# Nanobody substitutions against a Lactobacillus rhodanese domain

The target is a rhodanese domain-containing protein from Lactobacillus.

Target sequence: MHKISTKTLKKILLDNPNIHLIDVRTPIEFAFGHVPESINFPVEEINQFNFPKDDKYYFICHAGSRAKHACNQLQKRGYTNITHVTDGFSSWNGEVESGF

Starting nanobody, numbered sequentially along the chain: EVQLVESGGGLVQPGGSLRLSCAASGFTFDDYPDSWVRQAPGKGLEWVSYINSDGGTTNYADSVKGRFTISRDNSKNTLYLQMNSLRAEDTASYYCARLTYGDEPEVVWGQGTLVTVSS

Modelled complex:
Amino acid sequence: MHKISTKTLKKILLDNPNIHLIDVRTPIEFAFGHVPESINFPVEEINQFNFPKDDKYYFICHAGSRAKHACNQLQKRGYTNITHVTDGFSSWNGEVESGF
Amino acid sequence: EVQLVESGGGLVQPGGSLRLSCAASGFTFDDYPDSWVRQAPGKGLEWVSYINSDGGTTNYADSVKGRFTISRDNSKNTLYLQMNSLRAEDTASYYCARLTYGDEPEVVWGQGTLVTVSS
């Protein structure tokens, strides 16, 4: 499991906006504001995550703990290319999109 | 109990300015992100602006960029929206909203303040 900060994530998104960024926060947190290009997949539903195992995924939550849990669960299920965004959306200083 | 109260709305001519305030009460301490959201008569909700917990990151809907400025004063627990160059299409009820973290993440809404832009 790889680890990056939101500062590094912002730089990665500038270079390649088509990464698989998974936001494991609740739908209401996501709707209030989220990183553009991210997909909401709440941590409580992570057992339903069935995207291709060979792809690279980045996981973000509010402050890091929910994303760490999601990463650990998926790693046990054979996902090998997983990156944990450790400081979470609370530290995000880039563009924000609302999904209302 | 957390409450948000908006003020500063009113009737203004096109091209005019208004400053909205949102006073938060019932918080003992926090640094939460805030937004302004508006609803034109008979329409759905439209996000206007977002500000993060420390005020360092702001974002605006394209329809208001360059005309509206969101700000916050965490020492007074107050959110602001400076609205310049107002247009008829800005006519709406304006609500402040705060994402809070108690037992669960929750959005707290104010009651709204009406802004009418009319020639």

All structures and binding effects here are computed estimates that have not been tested experimentally.

## Y101→I

With Y101→I in CDR3, the binder is predicted to be weaker than the starting design. The tyrosine lies against the target's E29 and H62 and hydrogen-bonds to both. Isoleucine has no polar group to offer them and makes no lasting contact, which probably explains the loss. Y101 stays.

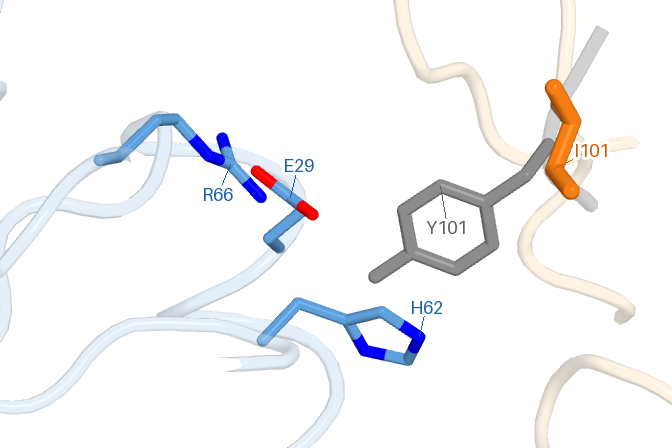
Y101→I near target E29, H62 and R66, with the old side chain gray, the new one orange and target residues blue. Each close-up shows one of several predicted models, with close polar atoms joined by dashes; the text goes by what most predictions agree on, which may be fewer bonds.

## S35→F, Y50→F and L99→M

This mutant underperforms the best design so far in the prediction and is dropped. Beforehand, all three positions face the target's F32: S35 in CDR1 grazes it, Y50 in CDR2 also meets V96, and L99 in CDR3 also meets E29. The mutant has no reliable modeled placement. Crowding around F32 is plausible, but no single substitution can be blamed.

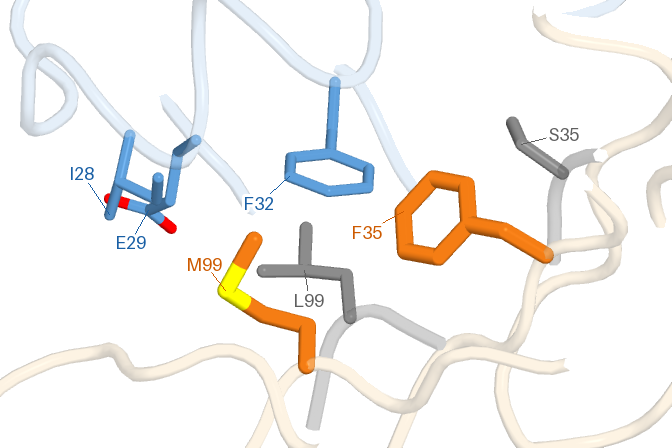
L99→M and S35→F near target I28, E29 and F32.

## P33→S

For P33→S in CDR1, the predicted verdict is an improved binder, and it is carried forward. Proline rests on the target's F32, whereas serine makes no steady contact. Elsewhere, binder D31 gains a hydrogen bond to target H62 and binder A97 reaches F32, while L99 leaves F32 and Y101 loses its bond to H62. Removing the rigid proline may let the loop settle differently.

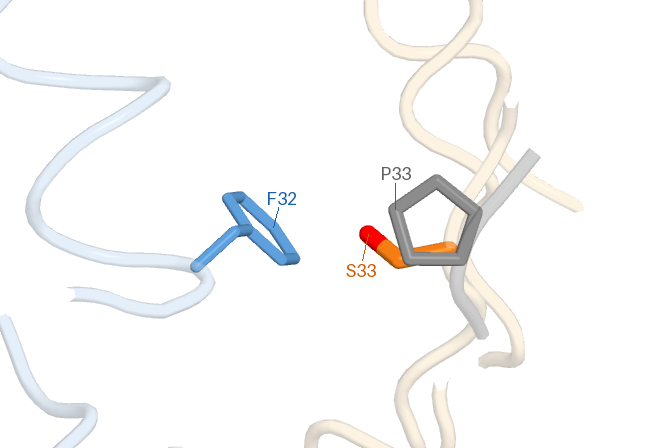
P33→S beside target F32.

## Y50→R, S53→Q and Y101→I

This combination is predicted to bind more strongly and becomes the best design so far. In CDR2, R50 only brushes the target's F32 and F89, much as tyrosine does, along with V96. Position 53 has no steady contact either way. I101 keeps contact with target H62 but gives up the bond to E29.

Binder N59 now hydrogen-bonds to the backbone of target G94, binder K65 forms a salt bridge with E95, and binder P105 meets T26, though D31 sits less snugly on H62. The credit cannot be divided, but a substitution that hurts alone can evidently belong to a better design in another background.

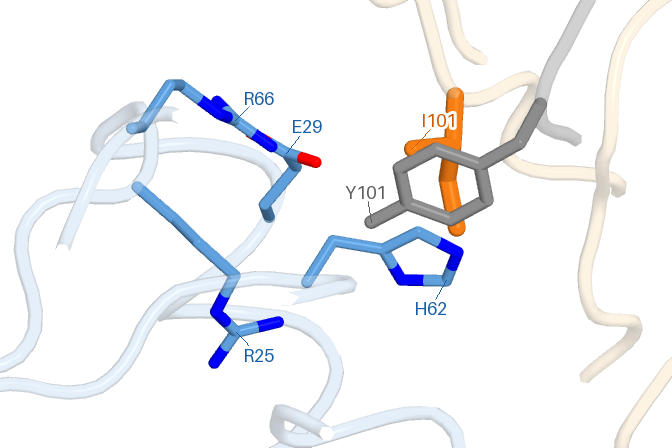
Y101→I near target R25, E29, H62 and R66.

## D31→Q, L99→W and I101→V

The modeled mutant falls far below the best design so far and is discarded. Before the change, binder D31 and I101 touch the target's H62, the former only lightly, and L99 rests against E29. Afterward the binder cannot be placed with confidence. Tryptophan may be too bulky, although the other substitutions could matter just as much.

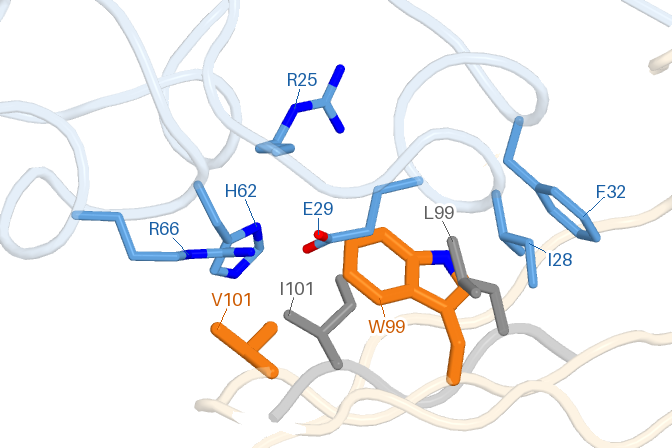
L99→W and I101→V near target R25, I28, E29, F32, H62 and R66.

## S33→D

S33→D gives a computed improvement and is kept. Where serine makes no steady contact, aspartate just reaches the target's H62. Meanwhile, binder R50 settles against target S90 and hydrogen-bonds to the backbone of F89 and S90, while the K65 salt bridge to target E95 disappears. Arginine is a good donor for backbone carbonyls, so the benefit may come indirectly through R50.

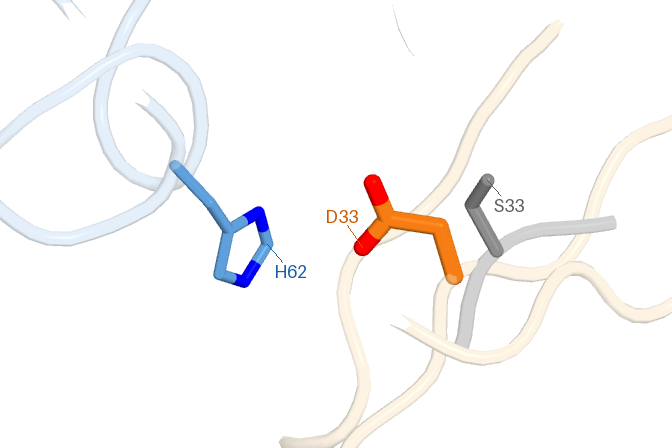
S33→D beside target H62.

## N52→Y and D103→H

With this pair, predicted binding is far weaker than in the best design so far, so neither is kept. N52 in CDR2 hydrogen-bonds to the backbone of target S90, while tyrosine simply leans on S90 and H62. In CDR3, H103 grazes target E44, where aspartate has no steady partner. Binder R50 also loses S90, and T57 loses target S91. The larger ring may disrupt this polar patch, though it is not tested alone.

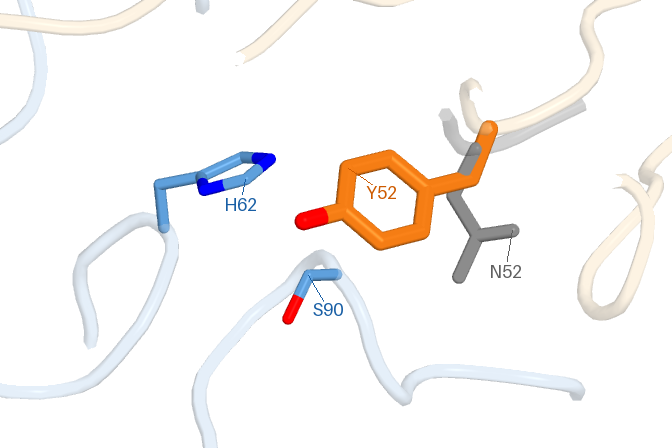
N52→Y near target H62 and S90.

## D33→P

Restoring the starting proline underperforms the best design so far by a wide predicted margin, and D33 stays. Both residues barely reach the target's H62, and binder R50 loses its close fit against S90. That small change hardly explains so large a drop, but the result fits the earlier hint that proline constrains CDR1 unfavorably.

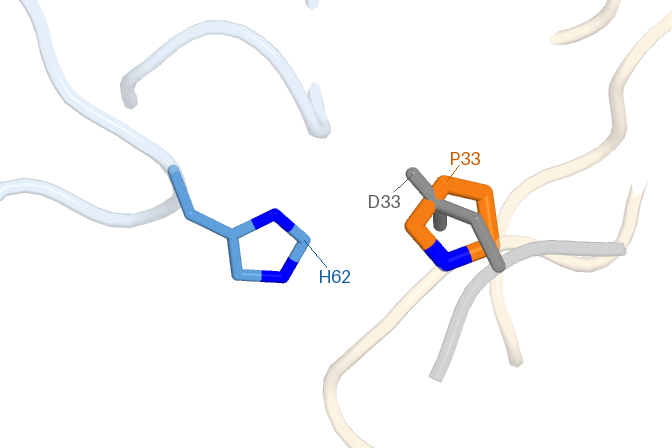
D33→P beside target H62.

## R50→P and T57→L

The predicted verdict for these CDR2 substitutions is a badly impaired binder, which is set aside. Proline cannot donate R50's hydrogen bonds to the target's F89 and S90, and it ends up against S98. Position 57 moves from target S91 and N93 to V96.

The binder shifts as a whole. Its framework W47 leaves V96 for target I28, A31 and F32, while framework V37 and L45 lose F100. The original CDR2 contacts probably help hold the orientation.

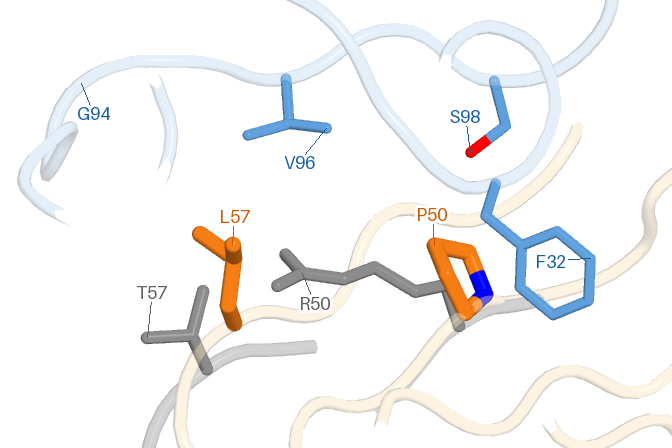
T57→L and R50→P near target F32, G94, V96 and S98, with the old binder laid onto the new pose.

## F29→D and L99→I

This mutant is predicted to bind more strongly than the best design so far and replaces it. Binder position 29, in CDR1, has no steady target contact before or after. I99 keeps leucine's contacts with the target's E29 and F32 but not I28.

Binder V37 now meets F32, W47 hydrogen-bonds to that residue's backbone, and D31 fits against target H62, while I101 loses E29. The branched isoleucine may improve the fit around F32, but D29 could also be reshaping CDR1.

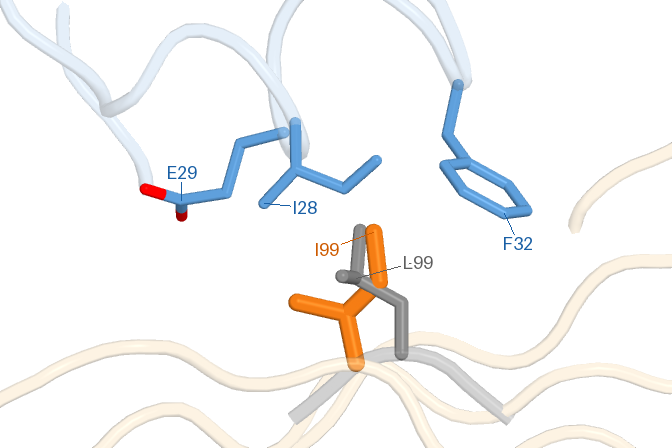
L99→I near target I28, E29 and F32.

## A97→V

A97→V, at the base of CDR3, underperforms in the model, so alanine stays. Both side chains touch the target's F32. With valine, however, binder S35 loses that ring and W47 loses its backbone hydrogen bond. Target E29 also trades contact with binder P105 for I101. The extra bulk seems to nudge F32 away from its other partners.

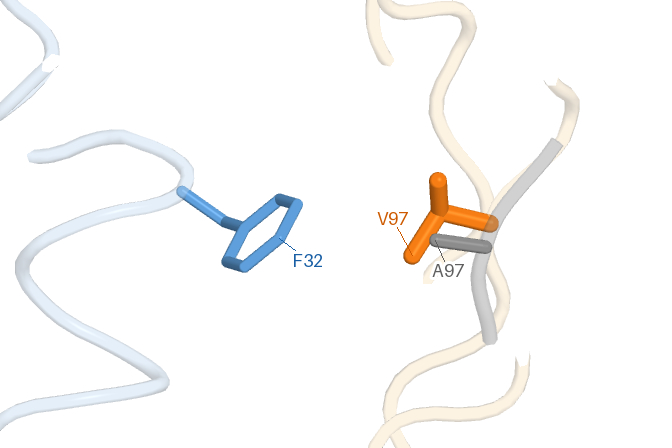
A97→V beside target F32.

## N59→R and A97→L

Here the predicted verdict is severe impairment, and the mutant is dropped. N59 in CDR2 hydrogen-bonds to the backbone of target W92 and G94 and touches V96, while A97 sits against F32. Both replacements are much larger, and no dependable complex emerges. Crowding at 97 would fit the valine result, but losing the asparagine may contribute too.

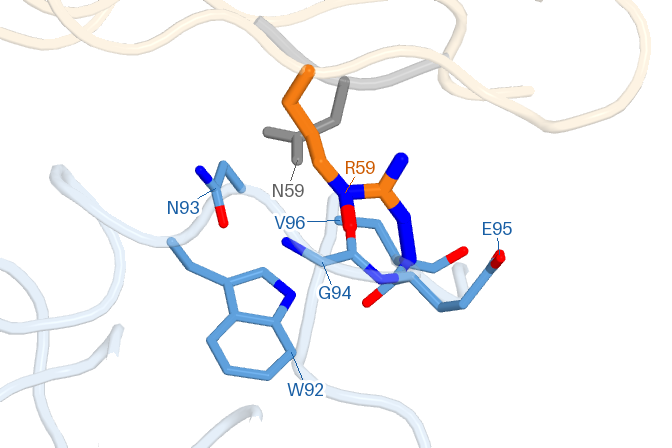
N59→R near target W92, N93, G94, E95 and V96.

## S35→D, I99→T and I101→V

This mutant is predicted to be far weaker than the best design so far and is not kept. Originally, binder S35 and I99 flank the target's F32, I99 also touches E29, and I101 meets H62. The mutant's placement is too uncertain to read contacts from. Putting a charge beside an aromatic ring while trimming hydrophobic side chains could plausibly spoil the fit.

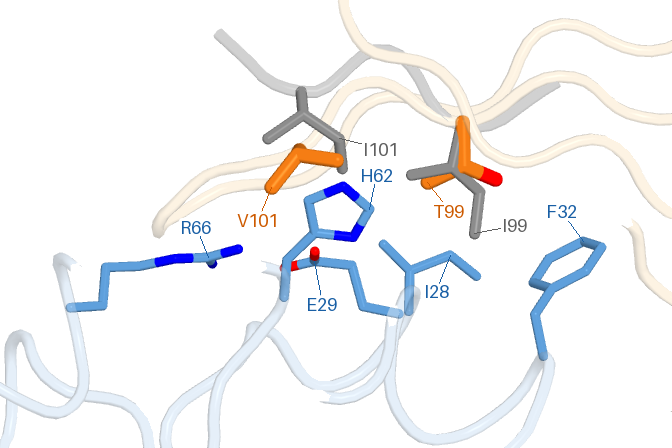
I99→T and I101→V near target I28, E29, F32, H62 and R66, with the mutant laid onto the earlier design's pose.

## R50→G and T57→L

The modeled binder does far worse than the best design so far, and both substitutions are discarded. Glycine has no side chain to bond with the backbone of target F89 and S90, and it only skims F32. Position 57 leaves target S91 and N93 for F32 as the binder adopts a different orientation. Again, CDR2 appears to anchor the pose.

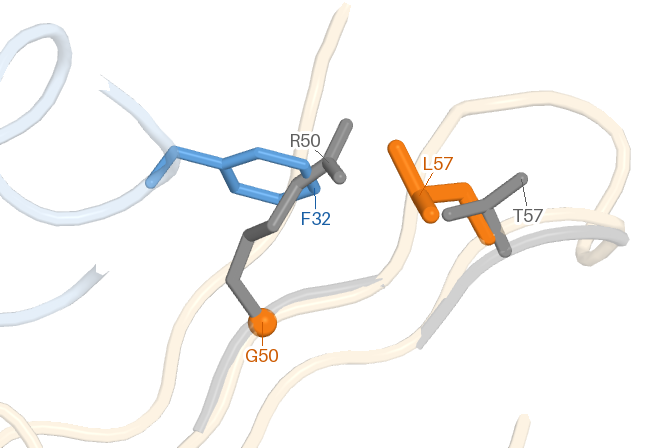
T57→L and R50→G near target F32, with the old binder laid onto the new pose.

## R50→L

For R50→L alone, the computed verdict is an impaired binder, so arginine stays. Leucine brushes the target's F32 and F89 but cannot make arginine's backbone hydrogen bonds. Binder D33 takes over the bond to target H62 from D31, W47 gains contact with F32, and T57 trades target S91 for a backbone bond to S90. These adjustments apparently fall short of replacing the arginine.

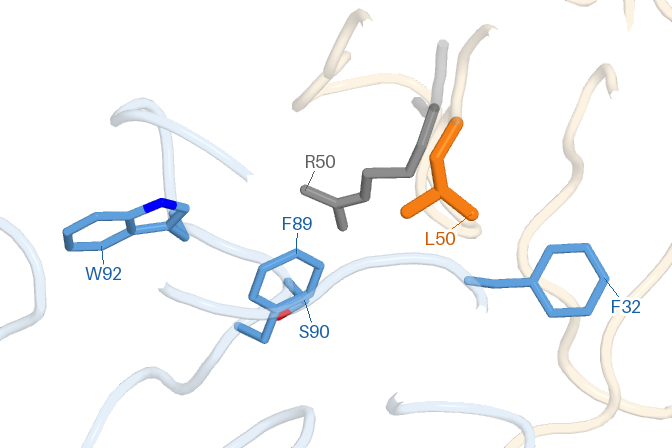
R50→L near target F32, F89, S90 and W92.

## V107→K

With V107→K in CDR3, predicted binding is far weaker than in the best design so far, and valine is retained. It nestles against the target's I28 and F32, whereas the lysine mutant yields no trustworthy pose. A long, charged side chain is probably a poor match for this hydrophobic spot.

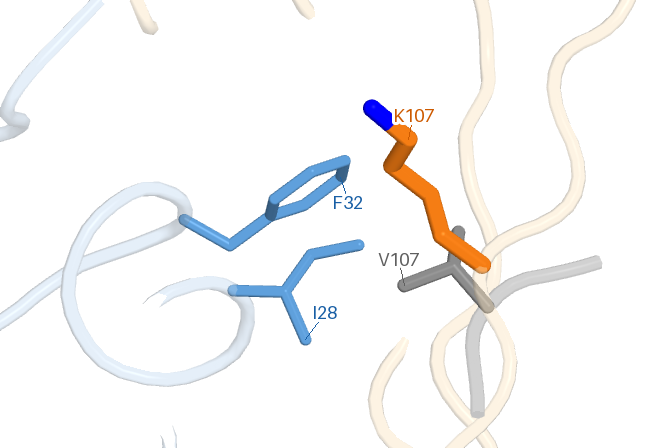
V107→K near target I28 and F32.

## R50→Y

Returning to the starting tyrosine underperforms the best design so far by a large predicted margin and is not adopted. The ring still contacts the target's F89, but the backbone hydrogen bonds to F89 and S90 are gone. Binder D33 again replaces D31 at target H62, and T57 loses S91. As with leucine, nonpolar contact seems unable to stand in for those bonds, though the contacts do not show why tyrosine costs more.

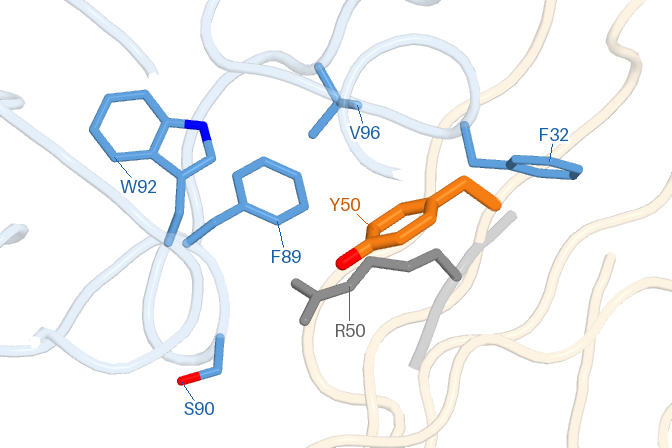
R50→Y near target F32, F89, S90, W92 and V96.

## The overall best design

The best design carries F29→D, P33→D, Y50→R, S53→Q, L99→I and Y101→I. It is predicted to bind far better than the start, with a confidently modeled interface.

Final sequence: EVQLVESGGGLVQPGGSLRLSCAASGFTDDDYDDSWVRQAPGKGLEWVSRINQDGGTTNYADSVKGRFTISRDNSKNTLYLQMNSLRAEDTASYYCARITIGDEPEVVWGQGTLVTVSS

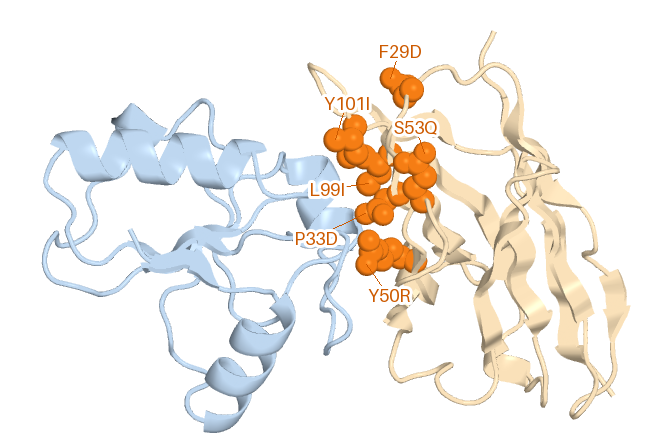
The final complex, with the target pale blue, the binder pale orange and side chains that differ from the start as orange spheres.

## What the predictions favor

The models favor a close, mostly nonpolar fit around the target's F32, supplied by binder S35, V37, A97, I99, V107 and W109. Position 97 does best small, and 107 hydrophobic. Framework V37, L45 and W47 cover target F100, and W47 also hydrogen-bonds to the F32 backbone.

Along the target's F89 to G94 loop, the predictions favor side chains that hydrogen-bond to backbone: binder R50, N52 and N59, with T57 alongside. Arginine at 50 has the most direct support. At target H62, binder D31 provides a hydrogen bond and I101 a nonpolar contact, and aspartate is the best residue tried at nearby position 33. Binder K65 pairs with target E95, though the like charge of binder D62 sits close by.

On these predictions, the substitutions to avoid are proline at 33, extra bulk at 97, lysine at 107 and, once its backbone bonds have formed, replacement of R50.